# Nanobody mutations against a Flavobacteriaceae DUF6146 family protein

Target, a DUF6146 family protein: MKKWHWYLYMIFFGMMGCVAQTKTGADKSATKIENGKVTLSNPDLEYEVIIMDNGFERWFNTNRMPKGHYSIDYLENKNRRWVQQWNAKALQPNSGIDYTIDYNNQTHYGYEVNYMLYHYLLYYQRMNNLKLD

Starting nanobody, numbered sequentially along the chain: QVQLQESGGGLVQAGGSLRLSCAVSGSILRIGIMGWYRQAPGKQREFVASIAGGIILIYRDSVKGRFTISRDNAKNTVYLQMNSLKPEDTAVYYCNAGNKLPLLPSSAPDYWGQGTQVTVSS

In silico complex, binder last:
């Protein structure tokens, strides 16, 4: 009786713990900085983004905040606001911006995408004396 | 309207190289993004590569390191240099253009070419 009750508890606890813990998998995105470029990859999405900007690669290396310094909520809120202004400027003929950014407010792109986008938009503002606020 | 003209397709042996070109013509004033999709027989069309602002490059993982996208802004022409070609690269390659940078490859481009056949024999 006593061993049988322990067996049931261990099975039940194991199933609940396994389901909950397996659902919390880490963001599989990765960032690589090398040879004048910054590369973001995500194996679940089967694509890779490469920023071929020597200025950004150098600036990012020396000016980035450490991952975890900003919360994901902070980064998402900042990127949504900055992308809104970026897209508004892209509609203006003399803005120097000739494409919009497809940031869907209902999509959670994850920490790595938001962290990289945040720093790229910050870099762009500084290099072009531009405010996206 | 906007027209996209692909060229450079053909038959090539495995391990070989091809260079695709796509020129944009027509009344579009600003094309910030150009790229390539491909479709093999019996498969869904899939993203291959794109270039935005001349400096943001996006590649499908299966082609990275073998394919290189580039753009001549003066000619509004995008190129796809395809090296180390494999039989699984056999497909119709479609040029595309637009002005919306995708953060996920699911965004549809605004304009499409008619396609150019690439056939890689073993």
């Amino acid at each position: 009786m006593k061993k049988w009750h322990w067996y049931l508890y261990m099975i039940f606890f194991g199933m609940m713990g396994c389901v909950a813990q397996t659902k919390t998998g880490a963001d599989k995105s990765a960032t690589k900085i090398e040879n004048g470029k910054v590369t973001l990859s995500n194996p679940d999405l089967e694509y890779e983004v490469i920023i071929m900007d020597n200025g950004f690669e150098r600036w990012f290396n020396t000016n980035r905040m450490p991952k975890g310094h900003y919360s994901i909520d902070y980064l998402e809120n900042k990127n949504r606001r900055w992308v809104q202004q970026w897209n508004a400027k892209a509609l203006q003929p003399n803005s120097g911006i000739d494409y919009t950014i497809d940031y869907n407010n209902q999509t959670h792109y994850g920490y790595e995408v938001n962290y990289m986008l945040y720093h790229y938009l910050l870099y762009y503002q500084r290099m072009n004396n531009l405010k996206l606020d | 309207q906007v027209q996209l003209q692909e060229s450079g397709g053909g038959l090539v042996q495995a391990g070989g190289s091809l260079r695709l070109s796509c020129a944009v013509s027509g009344s579009i004033l600003r094309i910030g993004i150009m790229g390539w999709y491909r479709q093999a027989p019996g498969k869904q069309r899939e993203f291959v590569a794109s270039i935005a602002g001349g400096i943001i490059l996006i590649y499908r993982d299966s082609v990275k390191g073998r394919f290189t996208i580039s753009r001549d802004n003066a000619k509004n022409t995008v190129y796809l240099q395809m090296n180390s070609l494999k039989p699984e690269d056999t497909a119709v390659y479609y040029c595309n253009a637009g002005n919306k940078l995708p953060l996920l490859p699911s965004s549809a481009p605004d304009y499409w070419g008619q396609g150019t056949q690439v056939t890689v024999s073993s």

All structures and binding effects here are computed predictions, not experimental findings.

## Step 1: I31T, L101D, P102T

Relative to the starting design, I31T, L101D and P102T make the nanobody a far poorer predicted binder. No reliable pose emerges. In CDR3, L101 had packed against target Y99 and I101, where a charged aspartate is plausibly unwelcome, although the mutations cannot be separated.

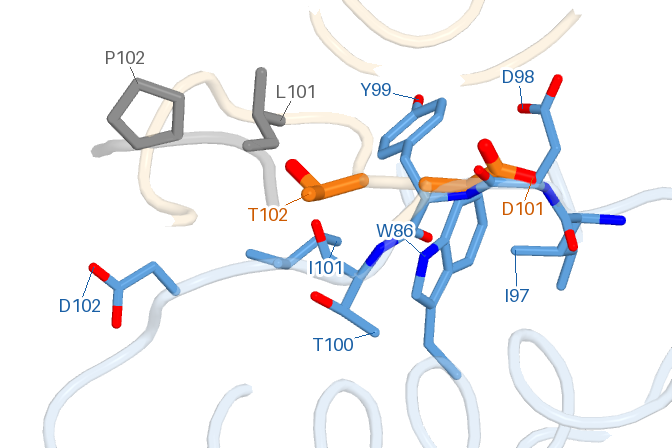
L101D and P102T overlaid on the earlier pose near target Y99, I101 and D102, with old side chains gray, new ones orange and target residues blue. The close-ups each come from a single predicted structure, whose polar contacts are dashed; some don't hold up in repeat predictions, and the text doesn't count them.

## Step 2: R30Y, K100T, L101I, S107H

Introducing R30Y, K100T, L101I and S107H lowers predicted affinity. In CDR1, R30 hydrogen-bonds to the target backbone at A90, Q92 and I97, whereas tyrosine bonds to that of D98. The pose shifts, and the binder loses packing from position 101 to target I101 and from position 33 to target Y99. This thinner hydrophobic contact may explain the decline.

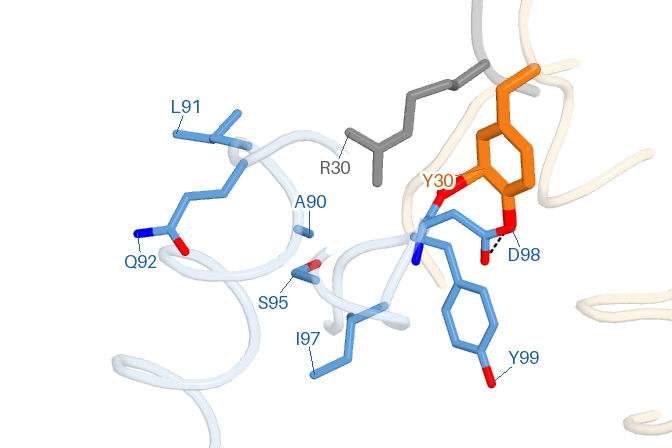
R30Y beside target A90, Q92, I97 and D98.

## Step 3: R30Y, L57I, Y59N, L101F

Predicted affinity following R30Y, L57I, Y59N and L101F turns out essentially unchanged. Binder Y30 now meets target L91, and F101 still packs against target Y99. CDR2 slides along the target strand, with binder G54 and I56 taking over backbone bonds to target M52 and I50, perhaps offsetting the losses. The starting design is retained.

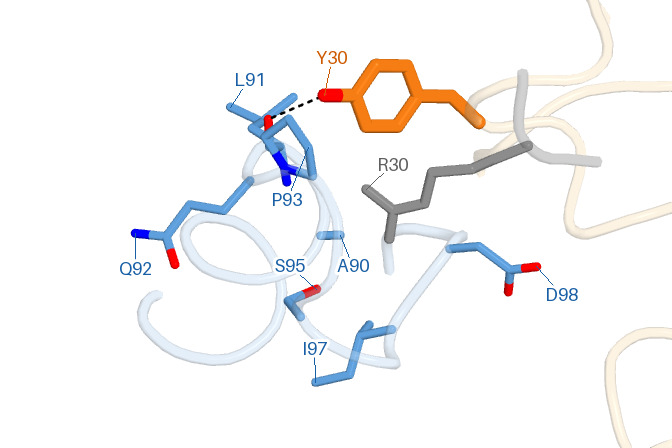
R30Y beside target A90, L91 and Q92.

## Step 4: I55V, N99R, K100T, P105L

As a result of I55V, N99R, K100T and P105L, predicted affinity is gained, and all four are carried forward. Binder T100 adds a hydrogen bond to target T100, while binder V55 and R99 preserve their backbone pairing. Packing against target D53 and Y47 diminishes. The new bond may help, but K100T also appears in the poorer variant of step 2 and is never tested alone.

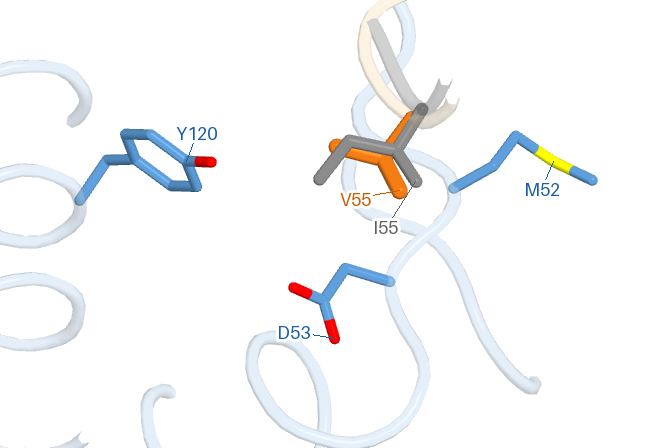
I55V near target M52, D53 and Y120.

## Step 5: P102L

The P102L variant is expected to roughly keep the affinity of the best design so far, and is not adopted. Although the pose shifts, both proline and leucine only graze target D102, so the exchange appears to add little.

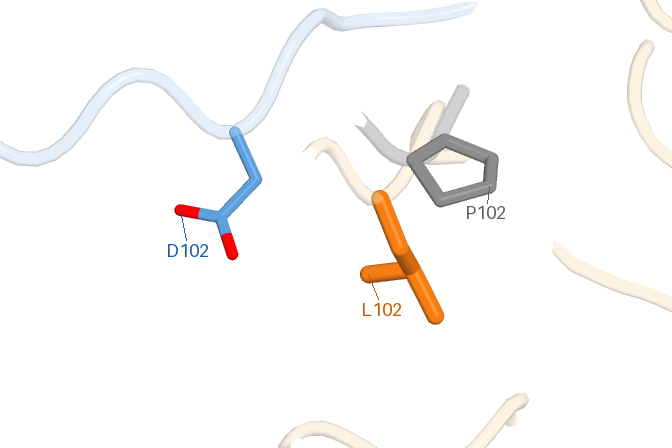
P102L next to target D102.

## Step 6: G32P, Y59R, P102Y

According to the prediction, the variant with G32P, Y59R and P102Y binds better than the best design so far, which it replaces. Binder P32 exchanges glycine's backbone bond to target D98 for packing against D98 and Y99, and binder Y102 rests on target D102. As the pose shifts, binder R59 and R30 form salt bridges with target E46 and D98, respectively. Arginine suits this acidic surface, but no single mutation can be credited.

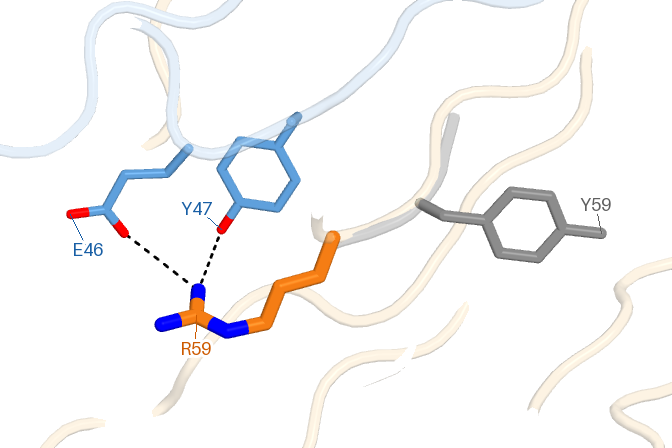
Y59R near target E46 and Y47, with the old binder overlaid on the new pose.

## Step 7: L104G

Relative to the best design so far, L104G makes the nanobody a better predicted binder and is kept. Leucine packs against target T107 and Y109, whereas glycine merely brushes target Y47 in a shifted pose. The contacts do not explain the gain; glycine may let CDR3 settle more comfortably.

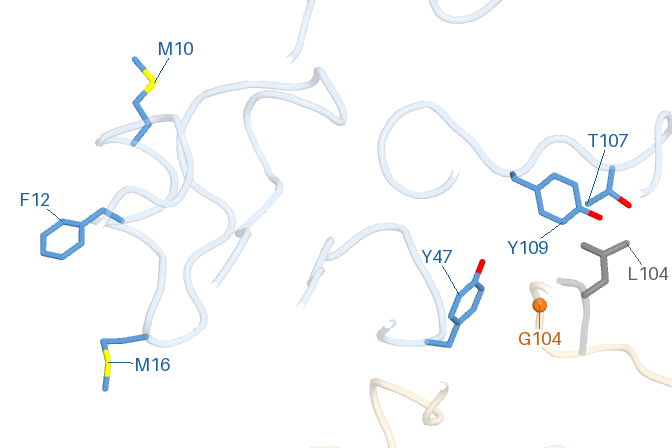
L104G with target Y47, T107 and Y109.

## Step 8: P32H

Introducing P32H sharply lowers predicted affinity. Histidine still contacts target D98 but loses proline's packing against target Y99, and the salt bridge from binder R30 to target D98 disappears. The rigid proline ring may hold CDR1 in a shape that supports both interactions.

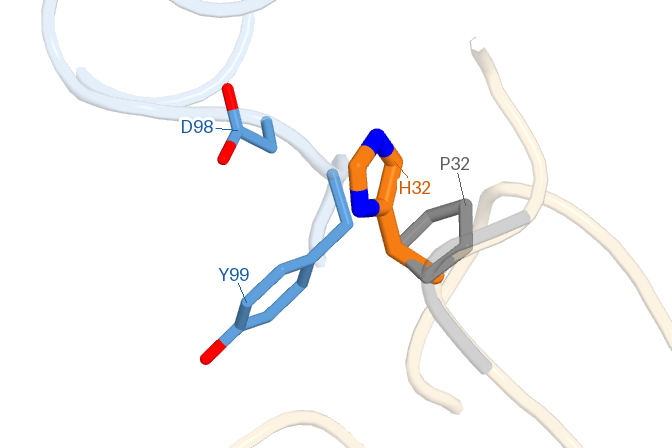
P32H beside target D98 and Y99.

## Step 9: T100G, L101G, Y102I, G104A

Predicted affinity following T100G, L101G, Y102I and G104A turns out much lower. The glycines remove the binder's side-chain bond to target T100 and leucine's packing, and the backbone pairing from position 101 largely dissolves. Binder I102 takes over contact with target Y99 and I101, evidently without compensating. Adjacent glycines probably leave this segment too flexible.

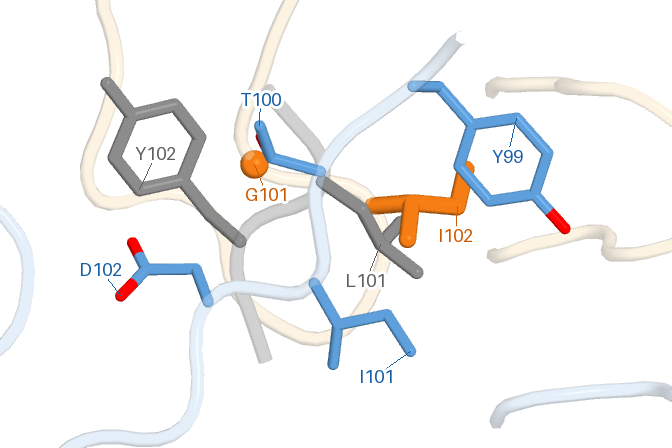
L101G and Y102I along target Y99 through D102.

## Step 10: I33F, T100L, Y102F, G104N

As a result of I33F, T100L, Y102F and G104N, much predicted affinity is lost. Binder F33 fails to maintain isoleucine's contact with target Y99, and binder L100 cannot make threonine's side-chain hydrogen bond. Backbone bonds from binder R99 and L101 to target T100 also vanish, suggesting that disrupted CDR3 pairing contributes.

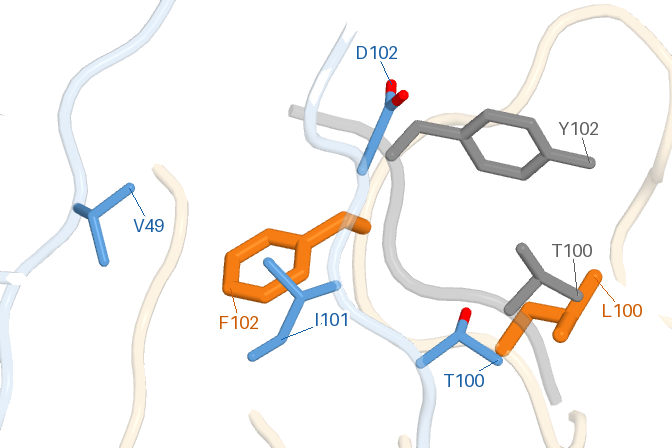
T100L and Y102F near target T100, I101 and D102.

## Step 11: I33V, G53K, Y102L

The variant with I33V, G53K and Y102L is expected to lose considerable affinity. Binder V33 and L102 retain contact with target Y99 and D102, respectively, and binder K53 scarcely reaches target Y99. Binder L105 leaves target E46, but CDR3 gains hydrogen bonds to target D102. These contacts do not account for so large a decline.

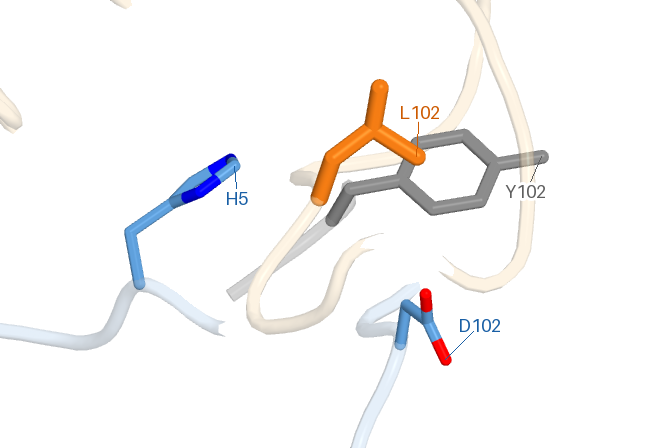
Y102L with target H5 and D102.

## Step 12: P32N

According to the prediction, the P32N variant binds worse than the best design so far. Asparagine adds a hydrogen bond to the backbone of target D98 but, like histidine, forfeits both the packing against target Y99 and the binder's R30 salt bridge. The shared losses suggest that these interactions outweigh the added bond.

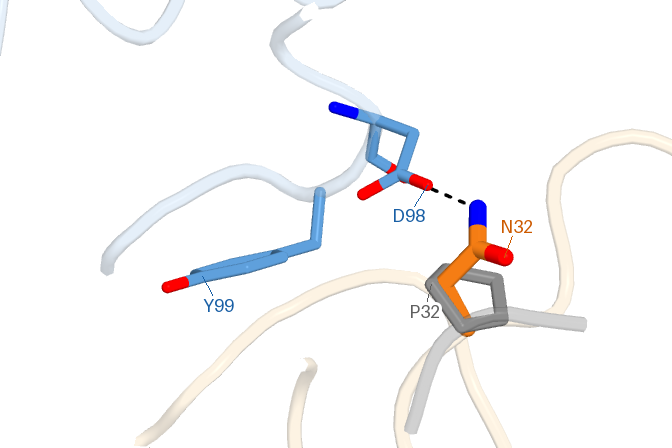
P32N beside target D98 and Y99.

## Step 13: G54N

Relative to the best design so far, G54N improves predicted binding and is carried forward. This CDR2 glycine makes a backbone bond with target M52, whereas asparagine only skims that residue. The contacts offer no explanation, though asparagine often suits tight turns and may stabilize the loop.

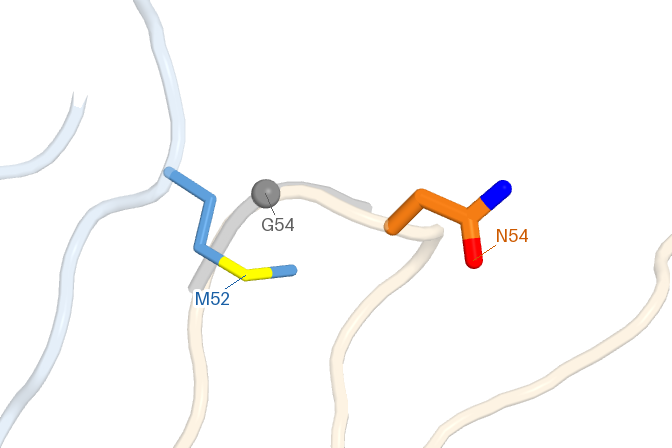
G54N next to target M52.

## Step 14: N54I, L57V, T100K, L101W

Introducing N54I, L57V, T100K and L101W greatly lowers predicted affinity. Binder W101 keeps leucine's contacts, but K100 lacks threonine's hydrogen bond to target T100. CDR2 slips along the target strand, so that binder positions 54 and 56 make the backbone bonds previously made by 55 and 57. Packing from binder A52 to target Y99 and from binder V55 to target Y120 is lost. These losses may contribute, since a similar slip is tolerated in steps 3 and 6.

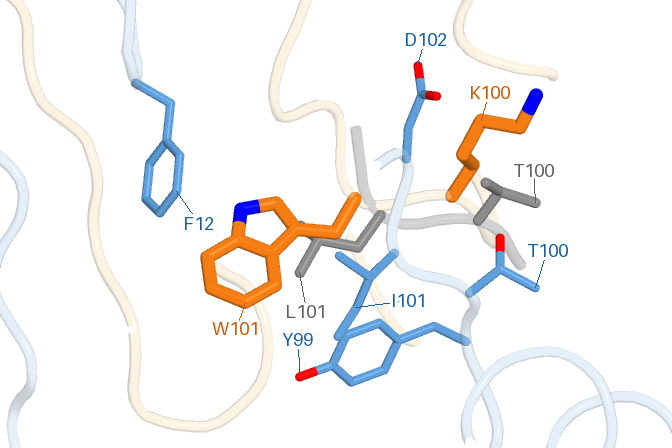
L101W and T100K along target Y99 through D102.

## Step 15: I33P, N54E, I56D

Predicted affinity following I33P, N54E and I56D turns out far lower, and the variant cannot be docked with confidence. Binder I33 and I56 had packed against target Y99 and Y120, respectively. Replacing both while adding two negative charges near an acidic strand is plausibly costly.

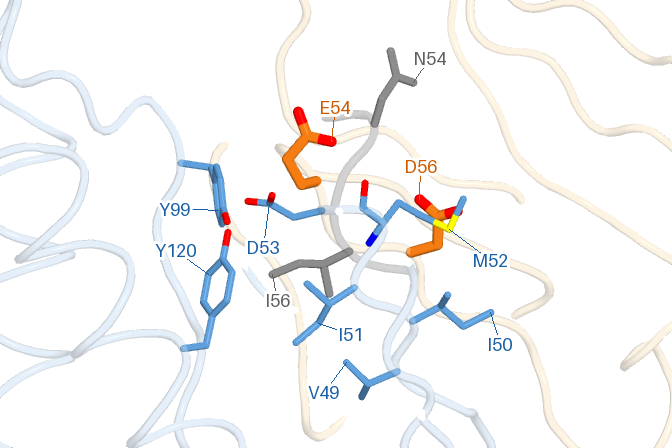
I56D and N54E near target M52, D53 and Y120.

## Step 16: R59E

As a result of R59E, predicted affinity is neither appreciably gained nor lost, and arginine is retained. Arginine, by now salt-bridged to target E48, gives way to a like charge. However, the backbone bond to that residue persists, glutamate packs against target I50, and binder K64 supplies a replacement salt bridge, which may explain the tolerance.

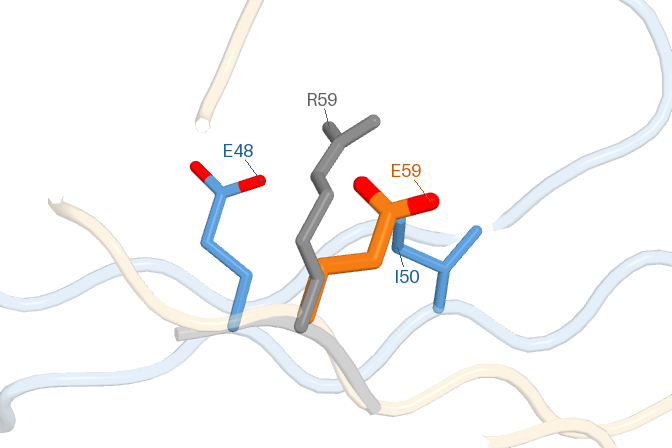
R59E beside target E48 and I50.

## Final design and what the target favors

The best design overall, from step 13, has this sequence: QVQLQESGGGLVQAGGSLRLSCAVSGSILRIPIMGWYRQAPGKQREFVASIAGNVILIRRDSVKGRFTISRDNAKNTVYLQMNSLKPEDTAVYYCNAGRTLYLGLSSAPDYWGQGTQVTVSS

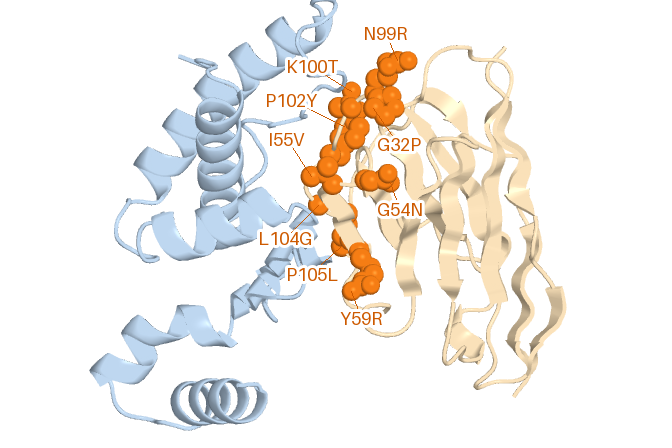
The final complex, with the target pale blue, the binder pale orange and side chains that differ from the start as orange spheres.

This design carries G32P, G54N, I55V, Y59R, N99R, K100T, P102Y, L104G and P105L. It is predicted to bind far better than the starting nanobody, through a confidently modelled interface.

The predictions favor backbone pairing along two target segments. Binder V55, L57, R59 and D61 pair with target M52, I50, E48 and E46, while binder R99 and L101 pair with target T100 and D102. Nonpolar side chains complete the interface: binder P32, I33, A52 and L101 surround target Y99, V55 and I56 meet target Y120, I58 and L105 meet target Y47, and L103 meets target I101 and Y109.

Single mutations support proline at binder position 32, asparagine at 54 and glycine at 104. Arginine at 30, bridging to target D98, threonine at 100 and tyrosine at 102 accompany the best predictions but are not isolated. Position 59 tolerates either charge.

The predictions disfavor histidine or asparagine at binder position 32 and leucine at 104. On the weaker evidence of combined mutations, they also argue against replacing binder I33, placing acidic residues at 54, 56 or 101, and loosening the paired CDR3 segment with glycines.